# Tuning a minibinder against a bacterial phage protein

The target was a phage protein from bacteria, possibly one domain of it: MTHEAILNQLGYTPNEALSLQLARIEDNTQGYEKIIKHILDLHEALKTDESYVAMSNSNDYFKIKIDATGEISASDAMEKINHFADKYKVNLQKVEGKPTYYILGFAA

The starting design was a minibinder of 66 residues: MTPEEKINAVKREARTGAKTRAEVAQIAMDNLEEIVRLLVKKYGPEEFAEILEDFFETVIDIAEWQ

Computed backbone of the complex, before any changes:
């Protein structure tokens, strides 16, 4: 997939700065090619919980934010995230004190 | 009104009502004082900052989508 296609699917209006940010995330994410389509599928699945995948502004990873407005939606988002990580062997890092995970990459 | 209800309403307004990064920032700015007041009232001055930081991370995400 092109950088523009990936950025569009994540909800961005593509530009050079965002493409460079995506390139840094690609370079920093172990097994990116193996998991990028599954990351985009996770993003689509999380929309029903008002949650999402975005490019982090704190480091060169994708992040998952659980932004759900209620306990049921938050629990539903958590189940989707855990299923994604287990099924596709993706290593996640929980951000302490925040409803956020960094997607570190394919755990092999 | 709880701080959670206010924060969620502001996030929804930013996601659906703003078309530029400046409009996203303005929506957050216009509501910041009330959000802080509600957070400090419910959680005290020690715990409100972490929730506020998470709110701003979401605002920045929304702004970057523009």
């Amino acid at each position: 997939m092109t950088h523009e296609a990936i950025l569009n699917q994540l909800g961005y209006t593509p530009n050079e700065a965002l493409s460079l940010q995506l390139a840094r995330i690609e370079d920093n994410t172990q097994g990116y090619e193996k998991i990028i389509k599954h990351i985009l599928d996770l993003h689509e699945a999380l929309k029903t919980d008002e949650s999402y995948v975005a490019m982090s502004n704190s480091n060169d990873y994708f992040k998952i934010k659980i932004d759900a407005t209620g306990e049921i939606s938050a629990s539903d988002a958590m189940e989707k995230i855990n299923h994604f990580a287990d099924k596709y062997k993706v290593n996640l890092q929980k951000v302490e004190g925040k409803p956020t995970y960094y997607i570190l990459g394919f755990a092999a | 009104m709880t701080p959670e209800e206010k924060i969620n309403a502001v996030k929804r307004e930013a996601r659906t009502g703003a078309k530029t990064r400046a409009e996203v920032a303005q929506i957050a700015m216009d509501n910041l004082e009330e959000i802080v007041r509600l957070l400090v009232k419910k959680y005290g001055p020690e715990e409100f900052a972490e929730i506020l930081e998470d709110f701003f991370e979401t605002v920045i995400d929304i702004a970057e989508w523009q």

The site centred on target strands carrying Tyr52, Lys63 and Lys65, bordered by loops bearing Tyr12, Asn57, Asp67 and Lys98. The binder's third helix presented acidic side chains to the lysines, while its first helix offered basic ones to Asp67. All structures and binding effects described here were predicted by computer, not measured in a laboratory.

## The first and third helices

Trial 1 introduced R15N in the binder's first helix, and predicted binding was much weaker. Arg15 had formed a salt bridge with target Asp67 and a hydrogen bond to the backbone of target Glu50. The variant could not be placed reliably, perhaps because asparagine lacks both charge and reach. The starting design remained the current lead.

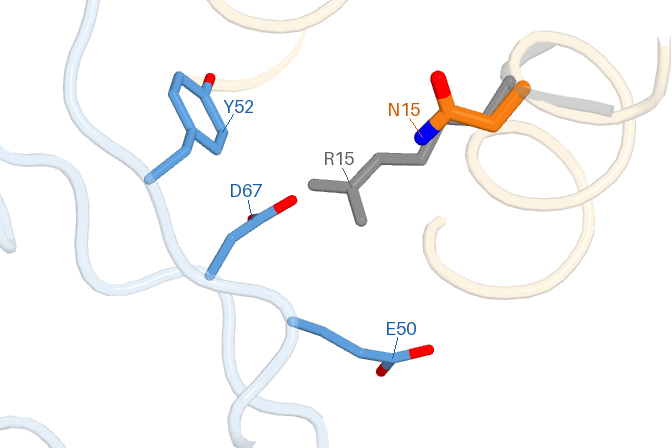
R15N overlaid on the earlier pose near target Glu50, Tyr52 and Asp67, with the old side chain gray, the new one orange and target residues blue. Each close-up shows one of several predicted models, with close polar atoms joined by dashes; some don't hold up in repeat predictions, and the text doesn't count them.

Trial 2 made E57D in the third helix, and computed binding went up. Binder Glu57 had paired with target Lys65 and Lys98. Asp57 paired with Lys63 and Lys65 instead and hydrogen-bonded to target Asn57. Nearby, binder Asp54 and Thr58 gained hydrogen bonds to target Lys65, and binder Ile60 settled against Asn57, although Asp54 lost touch with target Pro99. The shorter acid probably let the helix sit more snugly. This became the current lead.

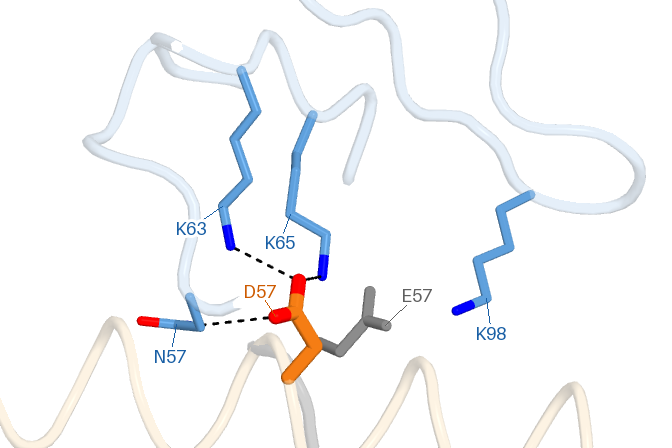
E57D with target Asn57, Lys63, Lys65 and Lys98.

Trial 3 combined F48A+E64N in the same helix, and the modelled interface improved. Binder position 48 had no lasting contact before or after, and position 64 rested against target Tyr12 either way. The contacts did not explain the gain, and neither mutation could be credited alone. Both were carried forward.

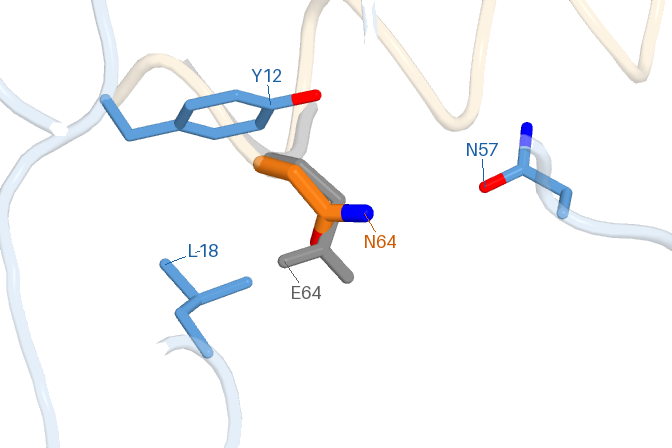
E64N with target Tyr12, Leu18 and Asn57.

Trial 4, E53Y+D57Y, was expected to reduce affinity sharply. Binder Glu53 had formed a salt bridge with target Lys98, and Asp57 with target Lys63 and Lys65. With bulky, neutral tyrosines replacing both acids, no dependable binding arrangement emerged, plausibly because the lysines had lost their partners.

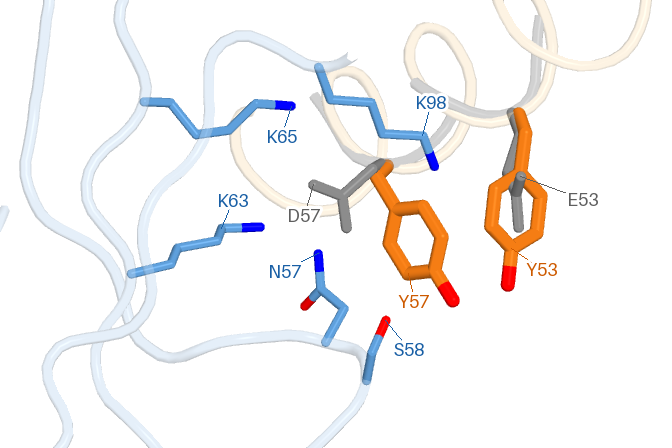
E53Y+D57Y overlaid on the earlier pose near target Asn57, Lys63, Lys65 and Lys98.

Trial 5 changed both helices with K11Y+D61Y, and computed binding fell steeply. Binder Lys11 had paired with target Asp67, while binder Asp61 had paired with target Lys63 and hydrogen-bonded to Tyr52 and Asn57. The variant's position was uncertain, and either lost charge could have been responsible.

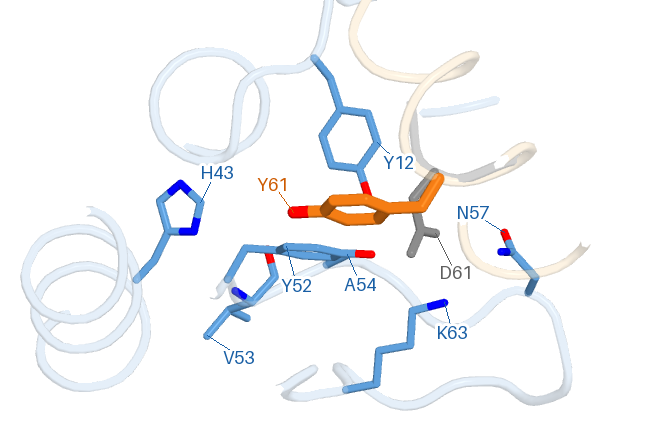
D61Y overlaid on the earlier pose near target Tyr12, Tyr52, Asn57 and Lys63.

## Around target Lys65 and Asp67

Trial 6 introduced G17R+T58D, and the modelled interface deteriorated. Binder position 17, in the first helix, made no stable contact in either form. Asp58 turned threonine's hydrogen bond to target Lys65 into a salt bridge, but also lay close to target Asp67. Repulsion between the acids may have outweighed the new attraction, though G17R could also have contributed.

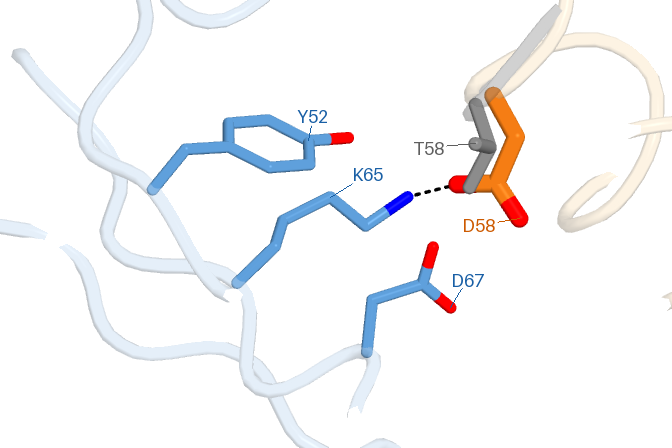
T58D with target Tyr52, Lys65 and Asp67.

Trial 7 tested D57L alone, and predicted binding was far weaker. Leucine branches much as aspartate does, but its side chain can neither pair with target Lys63 and Lys65 nor hydrogen-bond to target Asn57. The lack of a convincing complex suggested that shape was not enough here.

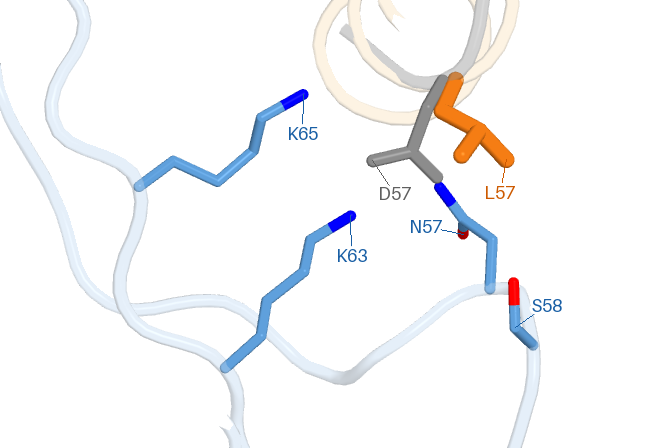
D57L overlaid on the earlier pose near target Asn57, Ser58, Lys63 and Lys65.

With R15G in trial 8, computed binding went down. In the current lead, Arg15 formed a salt bridge with target Asp67, whereas glycine made no persistent contact. As with asparagine, losing the positive charge was a likely cause, and glycine may also have loosened the helix.

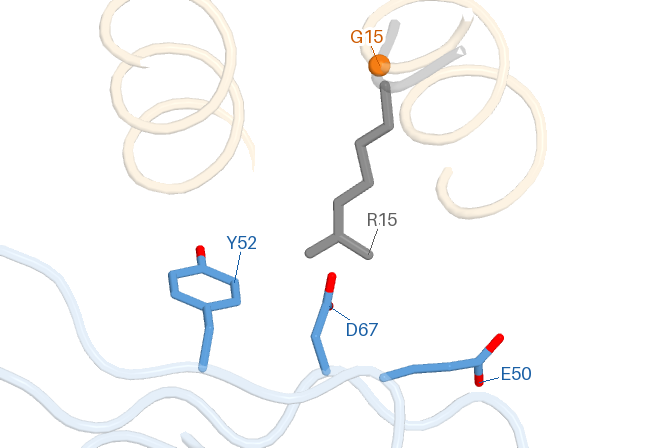
R15G with target Glu50, Tyr52 and Asp67.

Trial 9, N8I+R21E, left predicted binding about the same. Binder Ile8 leaned on target Thr69 just as Asn8 had. In the second helix, Arg21 had only grazed target Asn15 and Leu18, so there was apparently little to lose when Glu21 gave up that contact. Neither mutation was kept.

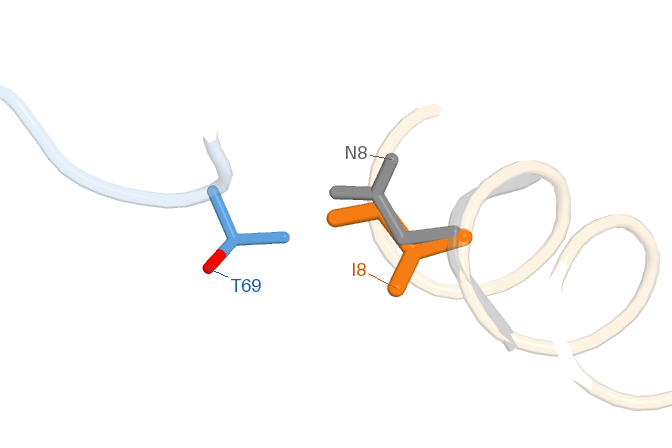
N8I with target Thr69.

## The acidic face and the binder's tail

Trial 10 made D57Q, which was far inferior by the score. Glutamine can form hydrogen bonds, but it is longer than aspartate and has no charge to offer target Lys63 and Lys65. Either difference might explain why the variant had no well-defined place on the target.

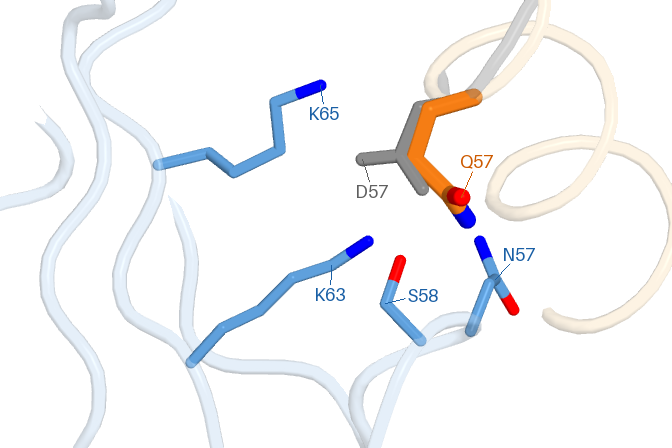
D57Q overlaid on the earlier pose near target Asn57, Ser58, Lys63 and Lys65.

Trial 11 paired E53V+D57N, and the modelled interface deteriorated severely. The mutations removed the acids facing target Lys98, Lys63 and Lys65, and no trustworthy complex was predicted. Asparagine is nearly the size of aspartate, which pointed to charge as important, although E53V prevented a clean comparison.

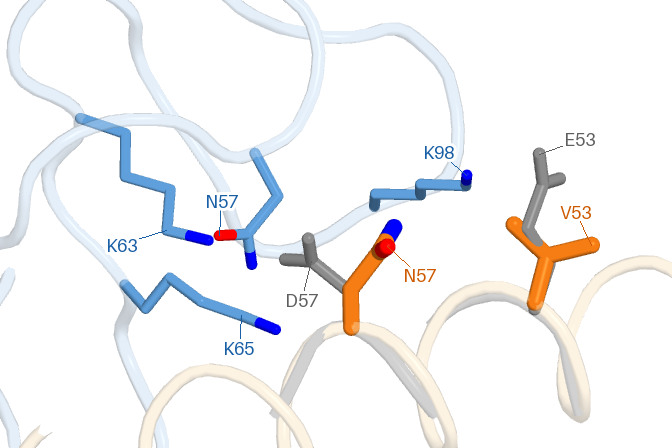
E53V+D57N overlaid on the earlier pose near target Asn57, Lys63, Lys65 and Lys98.

Trial 12, E53A+D54L, was expected to reduce affinity. Binder Ala53 lost the salt bridge to target Lys98, and Leu54 traded the one to target Lys65 for packing against Lys98 and Pro99. The added nonpolar contact apparently did not repay the lost charge pairs.

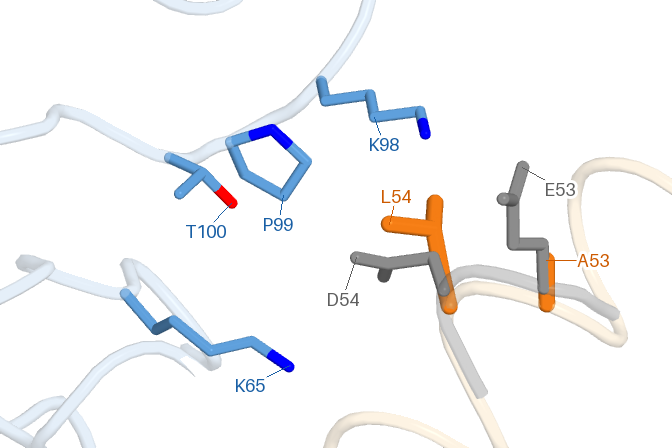
E53A+D54L with target Lys65, Lys98, Pro99 and Thr100.

Trial 13 placed Q66V at the binder's C-terminus, and computed binding was essentially unchanged. Gln66 had only brushed target Thr13, while Val66 made a backbone hydrogen bond to it, and binder Trp65 gained one to the backbone of target Leu10. Such bonds may be worth little at an exposed chain end. The current lead kept Gln66.

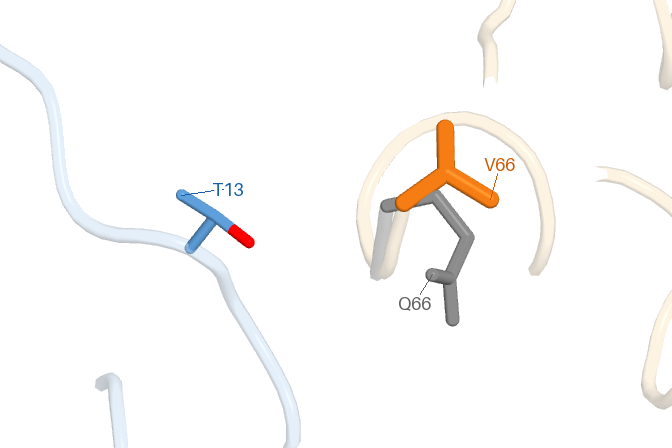
Q66V with target Thr13.

Trial 14 combined D54T+Q66A, and predicted binding was much weaker. Binder Thr54 lost aspartate's salt bridge and scarcely reached target Lys65 and Lys98, while binder Asn8 came away from target Thr69. Ala66 skimmed target Thr13 as glutamine had. The missing acid seemed the likelier cause, but this trial did not isolate it.

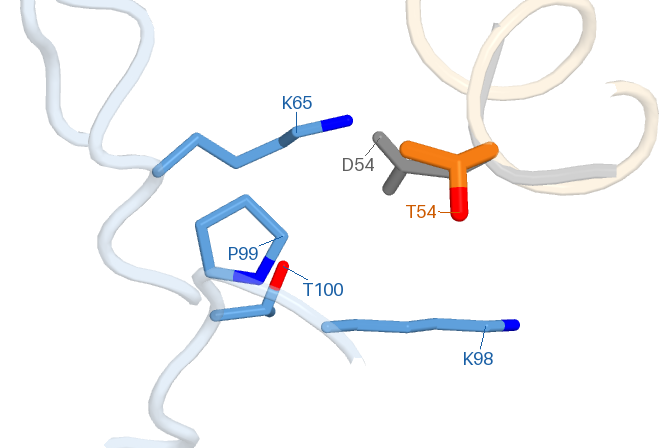
D54T with target Lys65, Lys98, Pro99 and Thr100.

## Beside target Asp67 and Tyr52

Trial 15 made R15K, which was expected to enhance affinity. Binder Lys15 preserved the salt bridge with target Asp67, and elsewhere binder Asn64 gained packing against target Leu18. Alongside the asparagine and glycine results, this suggested that position 15 needed a positive charge. Why lysine beat arginine was less clear, though it may have let the binder shift a little. This became the current lead.

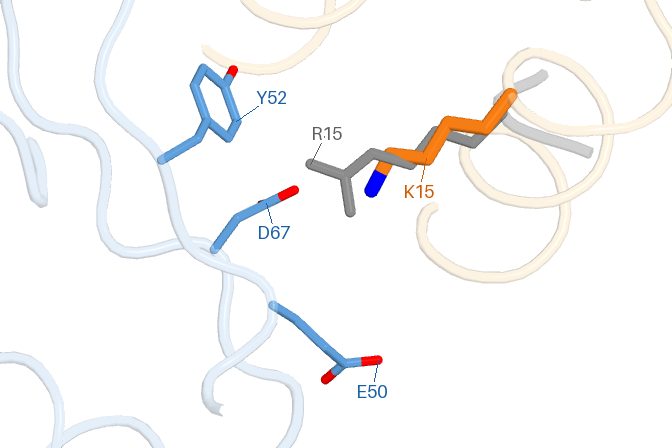
R15K with target Glu50, Tyr52 and Asp67.

Trial 16 tested D61Y alone, and computed binding dropped sharply. Binder Asp61 had nestled against target Tyr52, hydrogen-bonded to it and to Asn57, and paired with Lys63. The tyrosine variant could not be positioned with confidence, so this mutation may have been enough to explain trial 5.

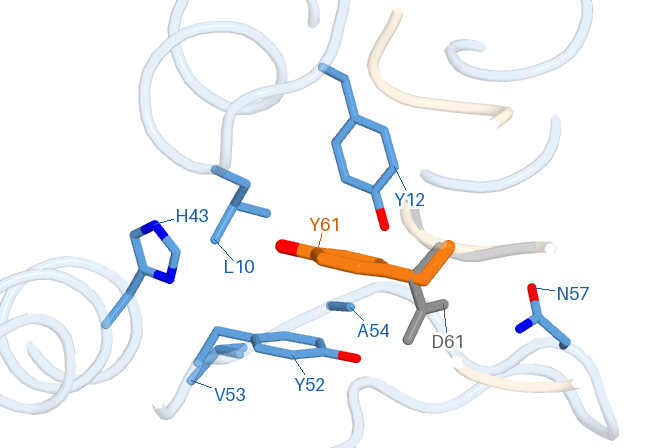
D61Y overlaid on the earlier pose near target Tyr12, His43, Tyr52 and Asn57.

Trial 17 tried D61M, and it was far inferior by the score. Methionine is slimmer and more flexible than tyrosine, yet it also gave no reliable complex. Both results suggested that target Tyr52, Asn57 and Lys63 favored a compact, charged hydrogen-bond acceptor.

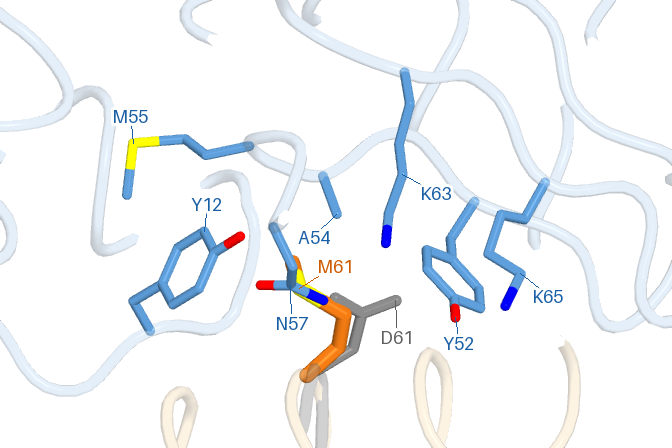
D61M overlaid on the earlier pose near target Tyr52, Asn57, Lys63 and Lys65.

## The interface as a whole

The best design came from trial 15 and carried R15K+F48A+E57D+E64N, with predicted binding far stronger than at the start.

Its sequence was: MTPEEKINAVKREAKTGAKTRAEVAQIAMDNLEEIVRLLVKKYGPEEAAEILEDFFDTVIDIANWQ

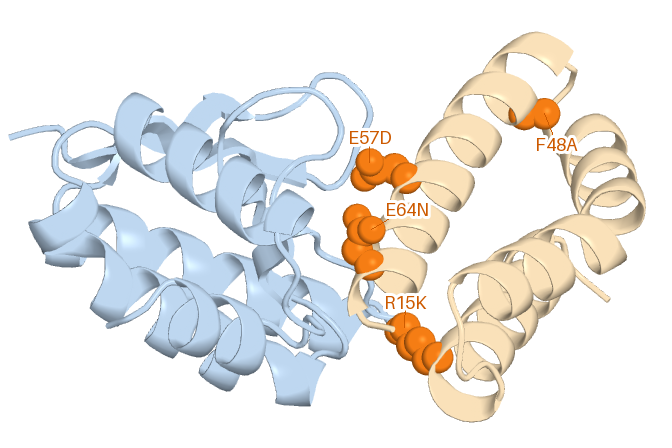
The final complex, with the target pale blue, the binder pale orange and side chains that differ from the start shown as orange spheres.

The predictions favored an acidic third helix facing the target's lysines. Binder positions 57 and 61 gave the clearest evidence: aspartate beat every alternative tried, including glutamate at 57. Glu53 and Asp54 extended that face to target Lys98 and Lys65, though they were changed only in double mutants. In the first helix, positive charge was favored opposite target Asp67, with lysine preferred at 15 and Lys11 sharing the same partner.

Binder Thr58, Ile60, Asn64 and Trp65 supplied surrounding hydrogen bonds and packing, but their individual worth was not tested. Positions 8, 21 and 66 tolerated the swaps in trials 9 and 13. For stronger predicted binding, the things to avoid were neutral or bulky replacements for the central aspartates, an uncharged residue at 15 and, probably, an extra acid beside target Asp67.